User: The target is the Tol-pal system-associated acyl-CoA thioesterase from Gammaproteobacteria.

Target sequence: MTDNNHLTLPIRVYHEDMDDAGIVYYANYLKFMSRVRSEWLRSLGFDQAASMRDERVTFAVRSVTMDFLRPARLDDLLMVGATLQSFGRASLNFDQEVRLISGELLCRGYVRLACIDVDAFRPRKIPSDFIAKLT

Starting minibinder: MKKKEMTAEELLEKFLKNFNELVKEEMKEKGSTDDDLNVRISINVFDIAMEMAKTPEMKEAGRELLFLF

The predicted pose of the binder on its target:
């Protein structure tokens, strides 16, 4: 079993993460999950800015399914995880979770990424050197 | 006189605000019966971005949407 397919980040809920009613914006779960995926890509050497500039390639979300169970609250410490479940020639498929440090599940996500040709604005094959890191 | 079009940033903010309100309403409805309720939301981001790209004025906003998530 390899650590290359999993990453978890601790994320603290601050006042700016909450709406006027004192409940965390549910859309912030999307942002938290996106950060974890970006850090996962970076950990495998994928610099998104450089790849878009130089190779004209990036990863973008094709679709996302979110299961919302409970809201997060001010000062909660969230453990936000991303696990690569599978990948294809042009796709990466993640299972993601947001949990309290106690282990209580607040949110789940299934996120499908596509490798995108930035100029053609359509899917393309994942670069071979990146795929090699997954196998 | 051309009407001022929304920037990609403004469209994304509106999308996130509407998303948050949708989830809040769904959570309230389900929470009236049980604390174990689960609200499921699915977004086909490609379909939304491609629909936006049909309009030249919205094409850049559609591209930005792909990177929001």
């Amino acid at each position: 079993m390899t650590d290359n397919n999993h990453l978890t980040l601790p994320i603290r809920v601050y006042h700016e993460d909450m709406d006027d009613a004192g409940i965390v914006y549910y859309a912030n779960y999307l942002k938290f999950m996106s950060r974890v995926r970006s850090e996962w890509l970076r950990s495998l050497g994928f610099d998104q800015a450089a790849s878009m500039r130089d190779e004209r390639v990036t990863f973008a979300v094709r679709s996302v399914t979110m299961d919302f169970l409970r809201p997060a609250r001010l000062d909660d410490l969230l453990m936000v995880g991303a696990t690569l479940q599978s990948f294809g020639r042009a796709s990466l498929n993640f299972d993601q979770e947001v949990r309290l440090i106690s282990g209580e599940l607040l949110c789940r996500g299934y996120v499908r990424l596509a490798c995108i040709d930035v100029d053609a604005f359509r899917p393309r094959k994942i670069p071979s050197d990146f795929i090699a890191k997954l196998t | 006189m051309k009407k001022k079009e929304m920037t990609a940033e403004e469209l994304l903010e509106k999308f996130l605000k509407n998303f948050n309100e949708l989830v809040k309403e769904e959570m309230k409805e389900k929470g009236s019966t049980d604390d174990d309720l689960n609200v499921r939301i699915s977004i086909n981001v490609f379909d939304i971005a491609m629909e936006m790209a049909k309009t030249p004025e919205m094409k850049e906003a559609g591209r930005e949407l792909l990177f929001l998530f």

Model: All structures and binding effects here are computed predictions, not measurements.

User: Would the G62D, F67H mutant bind more weakly than the starting template, or more strongly?

Model: Probably neither; predicted binding is roughly equal. In the binder's third helix, Phe67 rests against target Met52, Thr58 and Ala60, whereas histidine only grazes Met52. Binder Asp62 finds no steady partner. New contacts from binder Leu37 to target Phe68, Leu69 and Arg70 may compensate. The template stays.

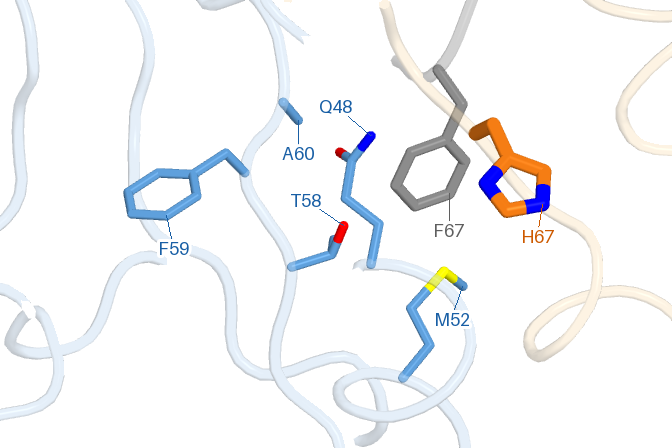
F67H, with the old side chain gray, the new one orange, and target residues including Met52, Thr58 and Ala60 blue. In every panel, a dashed line is a polar contact in that particular model; the discussion ignores those that don't recur across predictions.

User: Is D35Q with F46Y enhancing, neutral or detrimental for affinity?

Model: Neutral, by prediction. Binder loop residue 35 skims target Arg70 either way. In the second helix, tyrosine keeps phenylalanine's backbone hydrogen bond to target Arg62 and its packing against Arg62 and Pro123, though not Ile116. Neither change is kept.

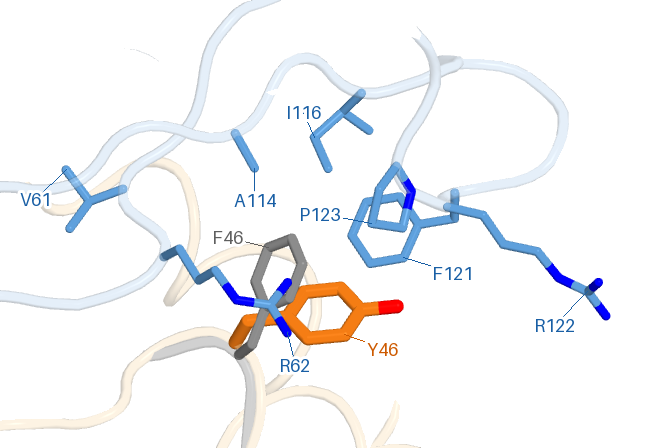
F46Y beside target Arg62, Ile116 and Pro123.

User: Which way does binding move with N20H and D34P?

Model: Upward: predicted binding improves, and this becomes the template. In the first helix, histidine retains asparagine's contact with target Tyr25 and its hydrogen bond to the Tyr26 backbone. It adds a hydrogen bond to target Asp19 and packing against Asp19, Ile23 and Tyr26, so a polar ring seems to suit this mixed patch. Binder residue 34 makes no steady contact, but proline might stiffen its loop, so either change could contribute.

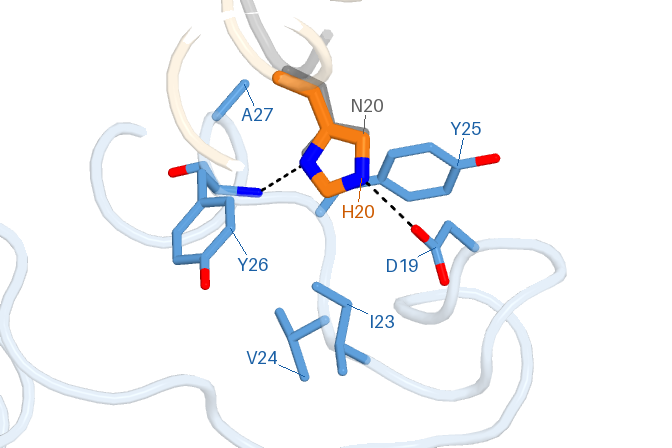
N20H among target Asp19, Ile23, Tyr25 and Tyr26.

User: Would G62Q with L66Q bind more weakly than the template, or more strongly?

Model: More weakly, the models suggest. Both third-helix positions stay near target Phe121, but binder Arg63 loses its hold on target Val118 and Phe121. A polar amide may be a poor substitute for leucine beside that ring, though neither change is isolated. Both are dropped.

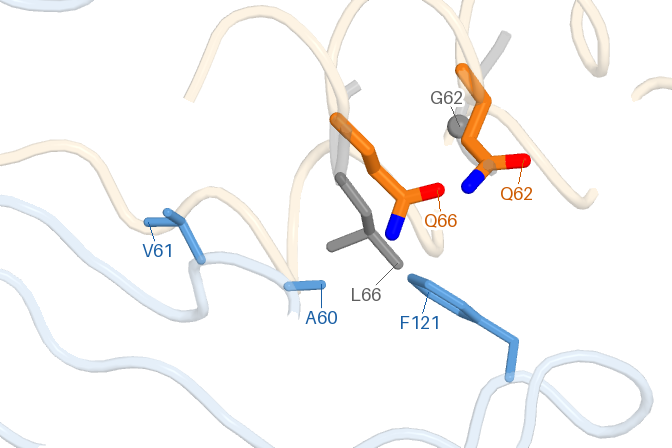
L66Q and G62Q near target Ala60, Val61 and Phe121.

User: How would you classify H20I with R40P?

Model: Severely detrimental in the prediction, with no reliable bound arrangement. Isoleucine cannot make histidine's side-chain hydrogen bonds to target Asp19 and Tyr26. Proline removes the salt bridge to target Asp67 and may distort the binder's strand. Either could be responsible.

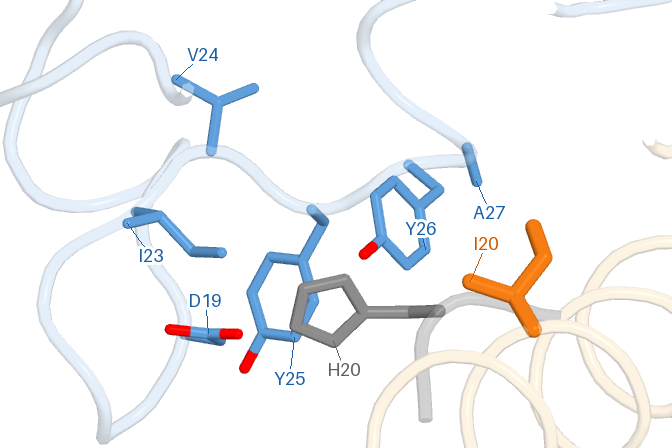
H20I with target Asp19, Tyr25 and Tyr26.

User: In which direction does V23Q take binding?

Model: Sharply downward, as modelled. Valine in the binder's first helix nestles against target Tyr26 and Phe68, while the glutamine mutant cannot be placed with confidence. Burying an amide against these aromatic rings is probably costly.

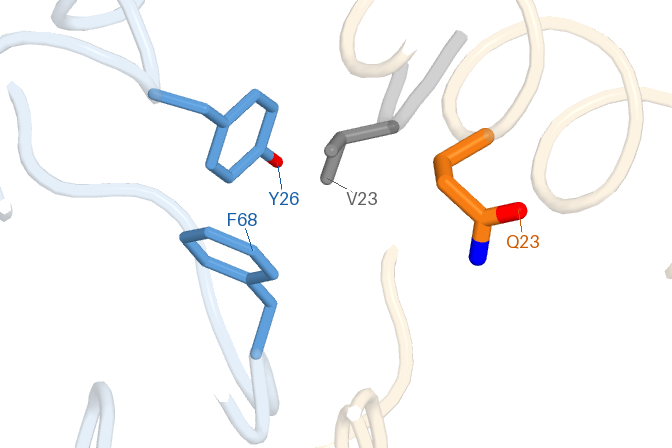
V23Q, laid onto the template's pose, with target Tyr26 and Phe68.

User: Would M50F weaken binding or strengthen it?

Model: Probably neither; the predictions are about level. Both side chains reach from the second helix to target Phe121, and a ring apparently offers little over methionine's flexible nonpolar chain. The template keeps methionine.

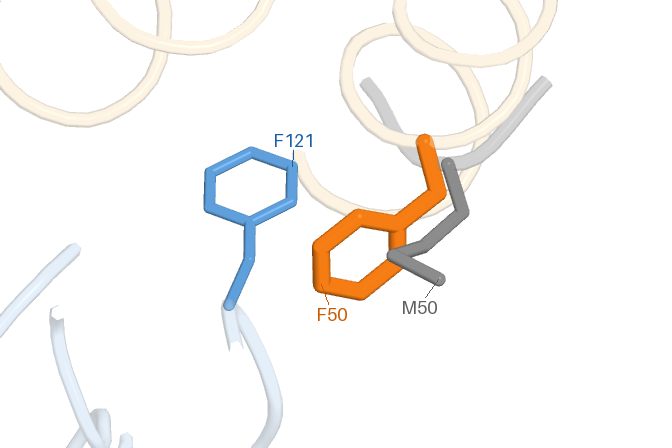
M50F next to target Phe121.

User: Is F46L enhancing, neutral or detrimental?

Model: Enhancing, by prediction, and it joins the template. Like phenylalanine, leucine bonds through its backbone to target Arg62 and lies against Arg62, Ile116 and Pro123. The contacts do not explain the gain; perhaps the smaller side chain fits more easily than either aromatic one.

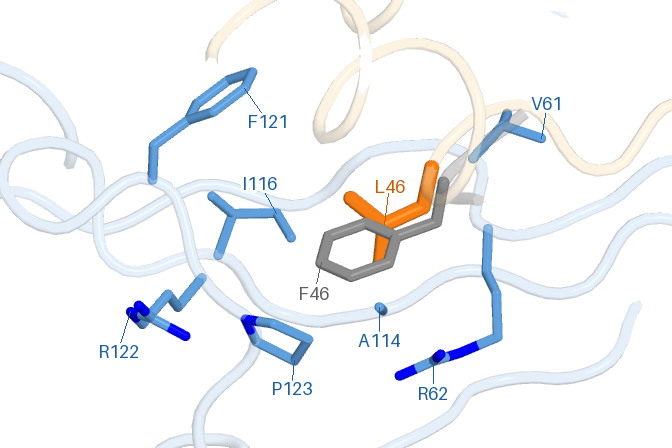
F46L beside target Arg62, Ile116 and Pro123.

User: Which way does binding go with S42T and I43M?

Model: Upward: computed binding improves, and both enter the template. These strand positions keep their hydrogen bonds, 42 to target Thr65 and 43 to the Val64 backbone. Nearby, binder Asp35 and Leu37 gain backbone hydrogen bonds to target Arg70 and Leu69, respectively. Threonine's preference for strands may help settle this segment, but its effect cannot be separated from methionine's.

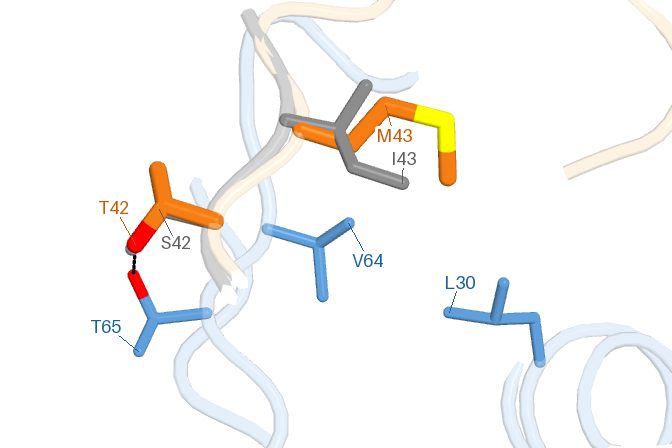
I43M and S42T with target Leu30, Val64 and Thr65.

User: Would the F67S mutant bind more weakly or more strongly?

Model: Much more weakly, the models indicate. Serine gives up phenylalanine's contact with target Thr58, and binder Leu66 comes away from target Ile116. Since histidine is tolerated alongside G62D, a bulky ring here may help seat the third helix.

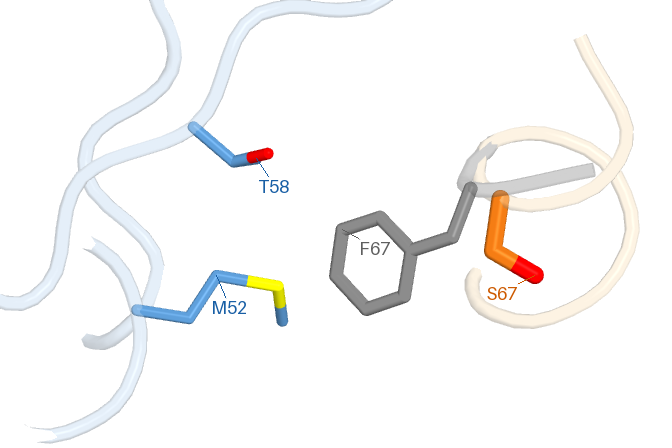
F67S near target Met52 and Thr58.

User: How would you classify V39I?

Model: Strongly detrimental to predicted affinity. This strand residue keeps its backbone bond to target Phe68, but binder Asp35 and Leu37 lose theirs to target Arg70 and Leu69. Binder Glu21 also approaches the like-charged target Asp19. The extra carbon may crowd the binder enough to shift its loop.

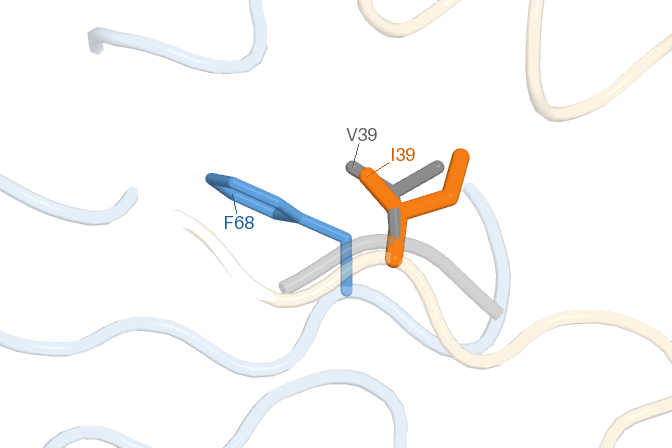
V39I beside target Phe68.

User: In which direction do M50R and F67S move binding?

Model: Downward: predicted binding deteriorates. Serine again forfeits target Thr58. Arginine preserves methionine's packing against target Phe121 and adds a hydrogen bond to its backbone. The loss is smaller than with F67S alone, suggesting partial compensation, but the template stands.

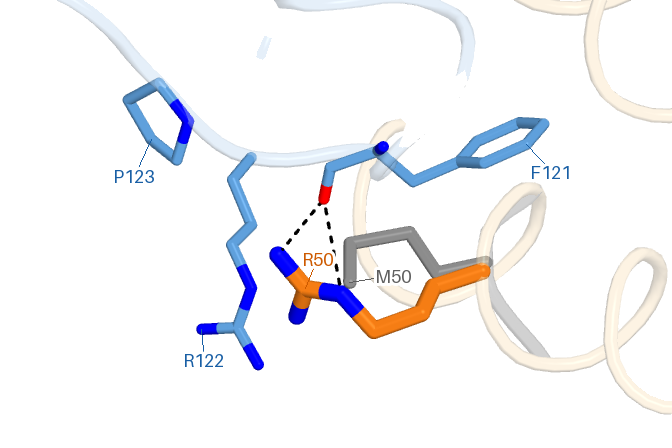
M50R with target Phe121, Arg122 and Pro123.

User: Would K24R with L68G weaken binding or strengthen it?

Model: Weaken it greatly, by prediction. Binder Lys24 forms a salt bridge with target Asp19, which arginine only brushes despite carrying the same charge. Glycine loses leucine's contact with target Lys31 and may fray the third helix. Their shares of the loss are unknown.

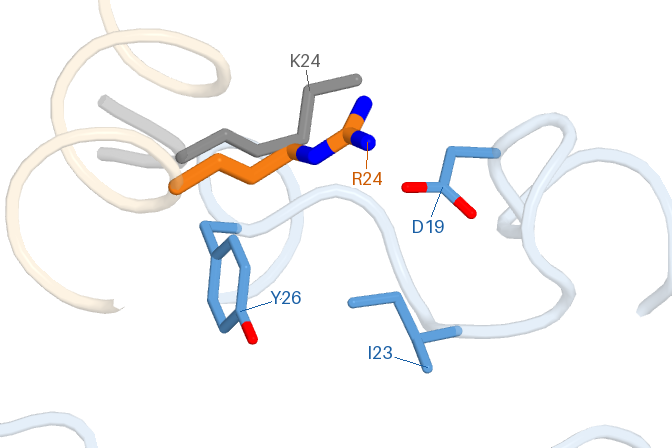
K24R near target Asp19, Ile23 and Tyr26.

User: Is D35S with D36Q enhancing, neutral or detrimental?

Model: Detrimental, as computed. Binder Asp35 has a salt bridge to target Arg73 and a backbone bond to Arg70, and serine holds neither. Binder residue 36 hardly reaches target Leu69 either way. Removing two negative charges plausibly loosens the loop from this basic patch.

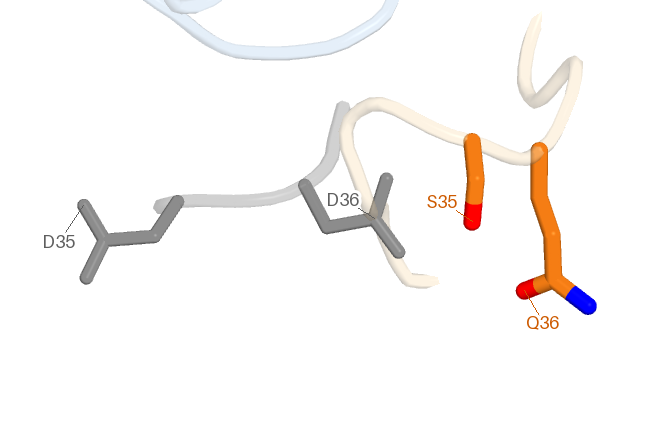
D35S and D36Q, with the old binder laid onto the new pose and no target residue close enough to draw.

User: Which way does binding move with G62A and F67G?

Model: Downward in the prediction. Alanine gains packing against target Phe121, but glycine abandons target Thr58, and binder Leu66 leaves target Ile116. That echoes the serine mutants and again suggests that binder position 67 needs bulk.

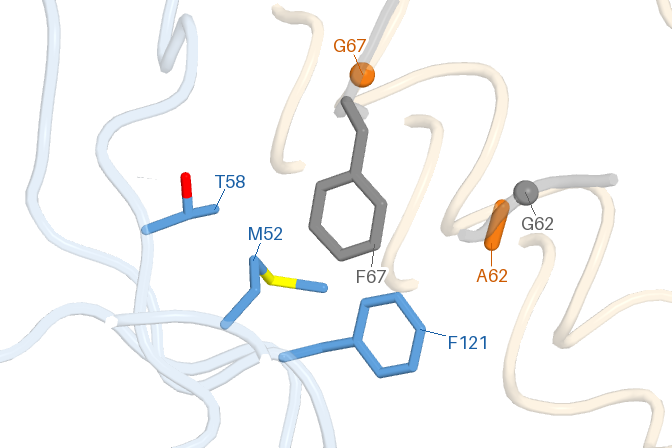
F67G and G62A with target Met52, Thr58 and Phe121.

User: Would the A49G mutant bind more weakly or more strongly?

Model: Far more weakly, according to the models. Both residues only skim target Phe121, so direct contact does not explain it. Glycine may destabilize the second helix, with effects farther away: binder Leu37 loses packing against target Arg70 and Pro71, and binder Leu66 against target Ile116.

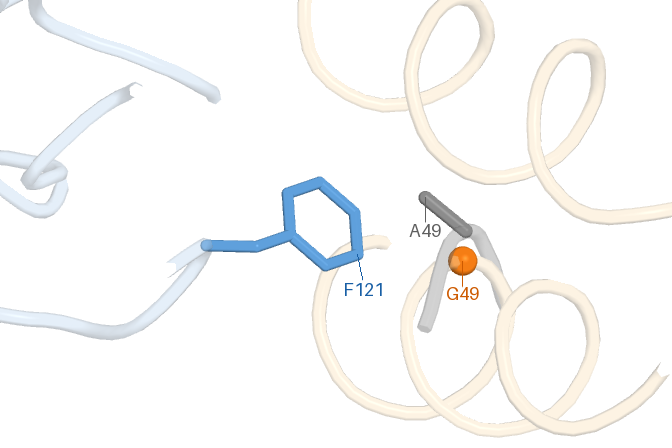
A49G near target Phe121.

User: How would you classify V45I with A49I?

Model: Detrimental, by prediction. Binder residue 45 keeps its contacts with target Val61 and Arg62 and adds Val64, while residue 49 still scarcely meets target Phe121. However, binder Leu46 loses target Pro123, and binder Phe69 loses target Leu30. The larger side chains may wedge the second helix out of position.

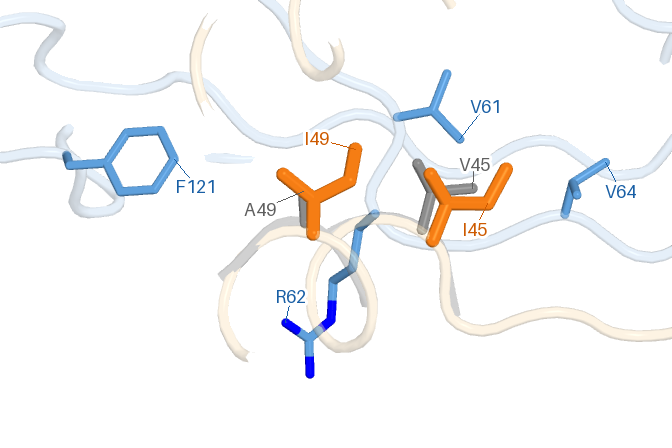
V45I and A49I with target Val61, Arg62, Val64 and Phe121.

User: In which direction do D36A and L68Q take binding?

Model: Downward: modelled binding deteriorates. Alanine loses a faint contact with target Leu69, and the surrounding binder loop sheds its backbone bonds to target Leu69 and Arg70. Glutamine only grazes target Lys31, whose hydrocarbon stem probably suits leucine better. Either change could matter.

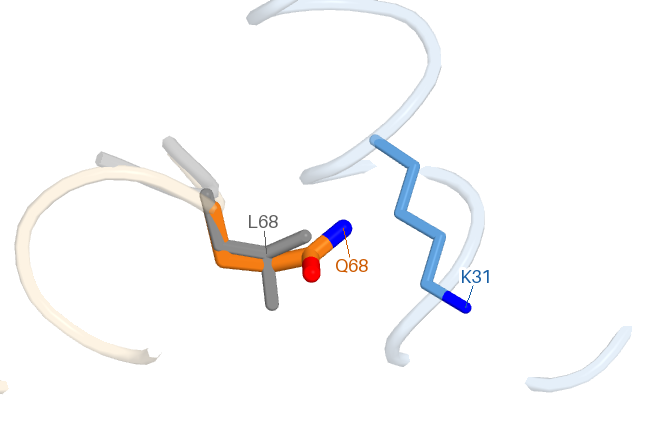
L68Q beside target Lys31.

User: Which design comes out best, and what does this target want?

Model: The template carrying N20H, D34P, S42T, I43M and F46L is predicted to bind far better than the start, with a confidently modelled interface.

Its sequence: MKKKEMTAEELLEKFLKNFHELVKEEMKEKGSTPDDLNVRITMNVLDIAMEMAKTPEMKEAGRELLFLF

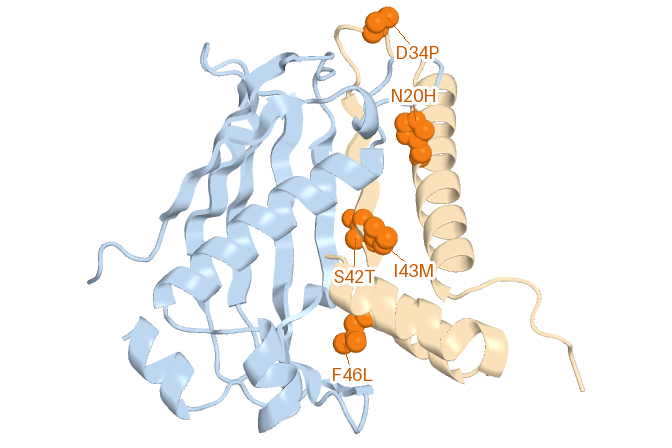
The final complex, with the target pale blue, the binder pale orange, and side chains that differ from the start as orange spheres.

The predictions favor a binder strand whose backbone pairs with target Val64, Met66 and Phe68, supported by binder Arg40 bridging to target Asp67 and binder Thr42 bonding to target Thr65. In the preceding binder loop, acidic Asp35 and nonpolar Leu37 hold the target stretch from Leu69 to Arg73.

In the binder's first helix, they favor nonpolar Phe19 and Val23 against target Tyr26 and Phe68, with a polar ring at 20 and lysine at 24 facing target Asp19. In the other helices, they favor leucine over an aromatic residue at 46, long or aromatic side chains at 50 and leucine at 66 against target Phe121, a ring at 67, and leucine at 68 along target Lys31.

They disfavor glutamine at binder position 23, isoleucine at 39, glycine at 49 and small residues at 67. Paired changes also caution, less conclusively, against proline in the strand, removing both acids at 35 and 36, and enlarging 45 and 49 together.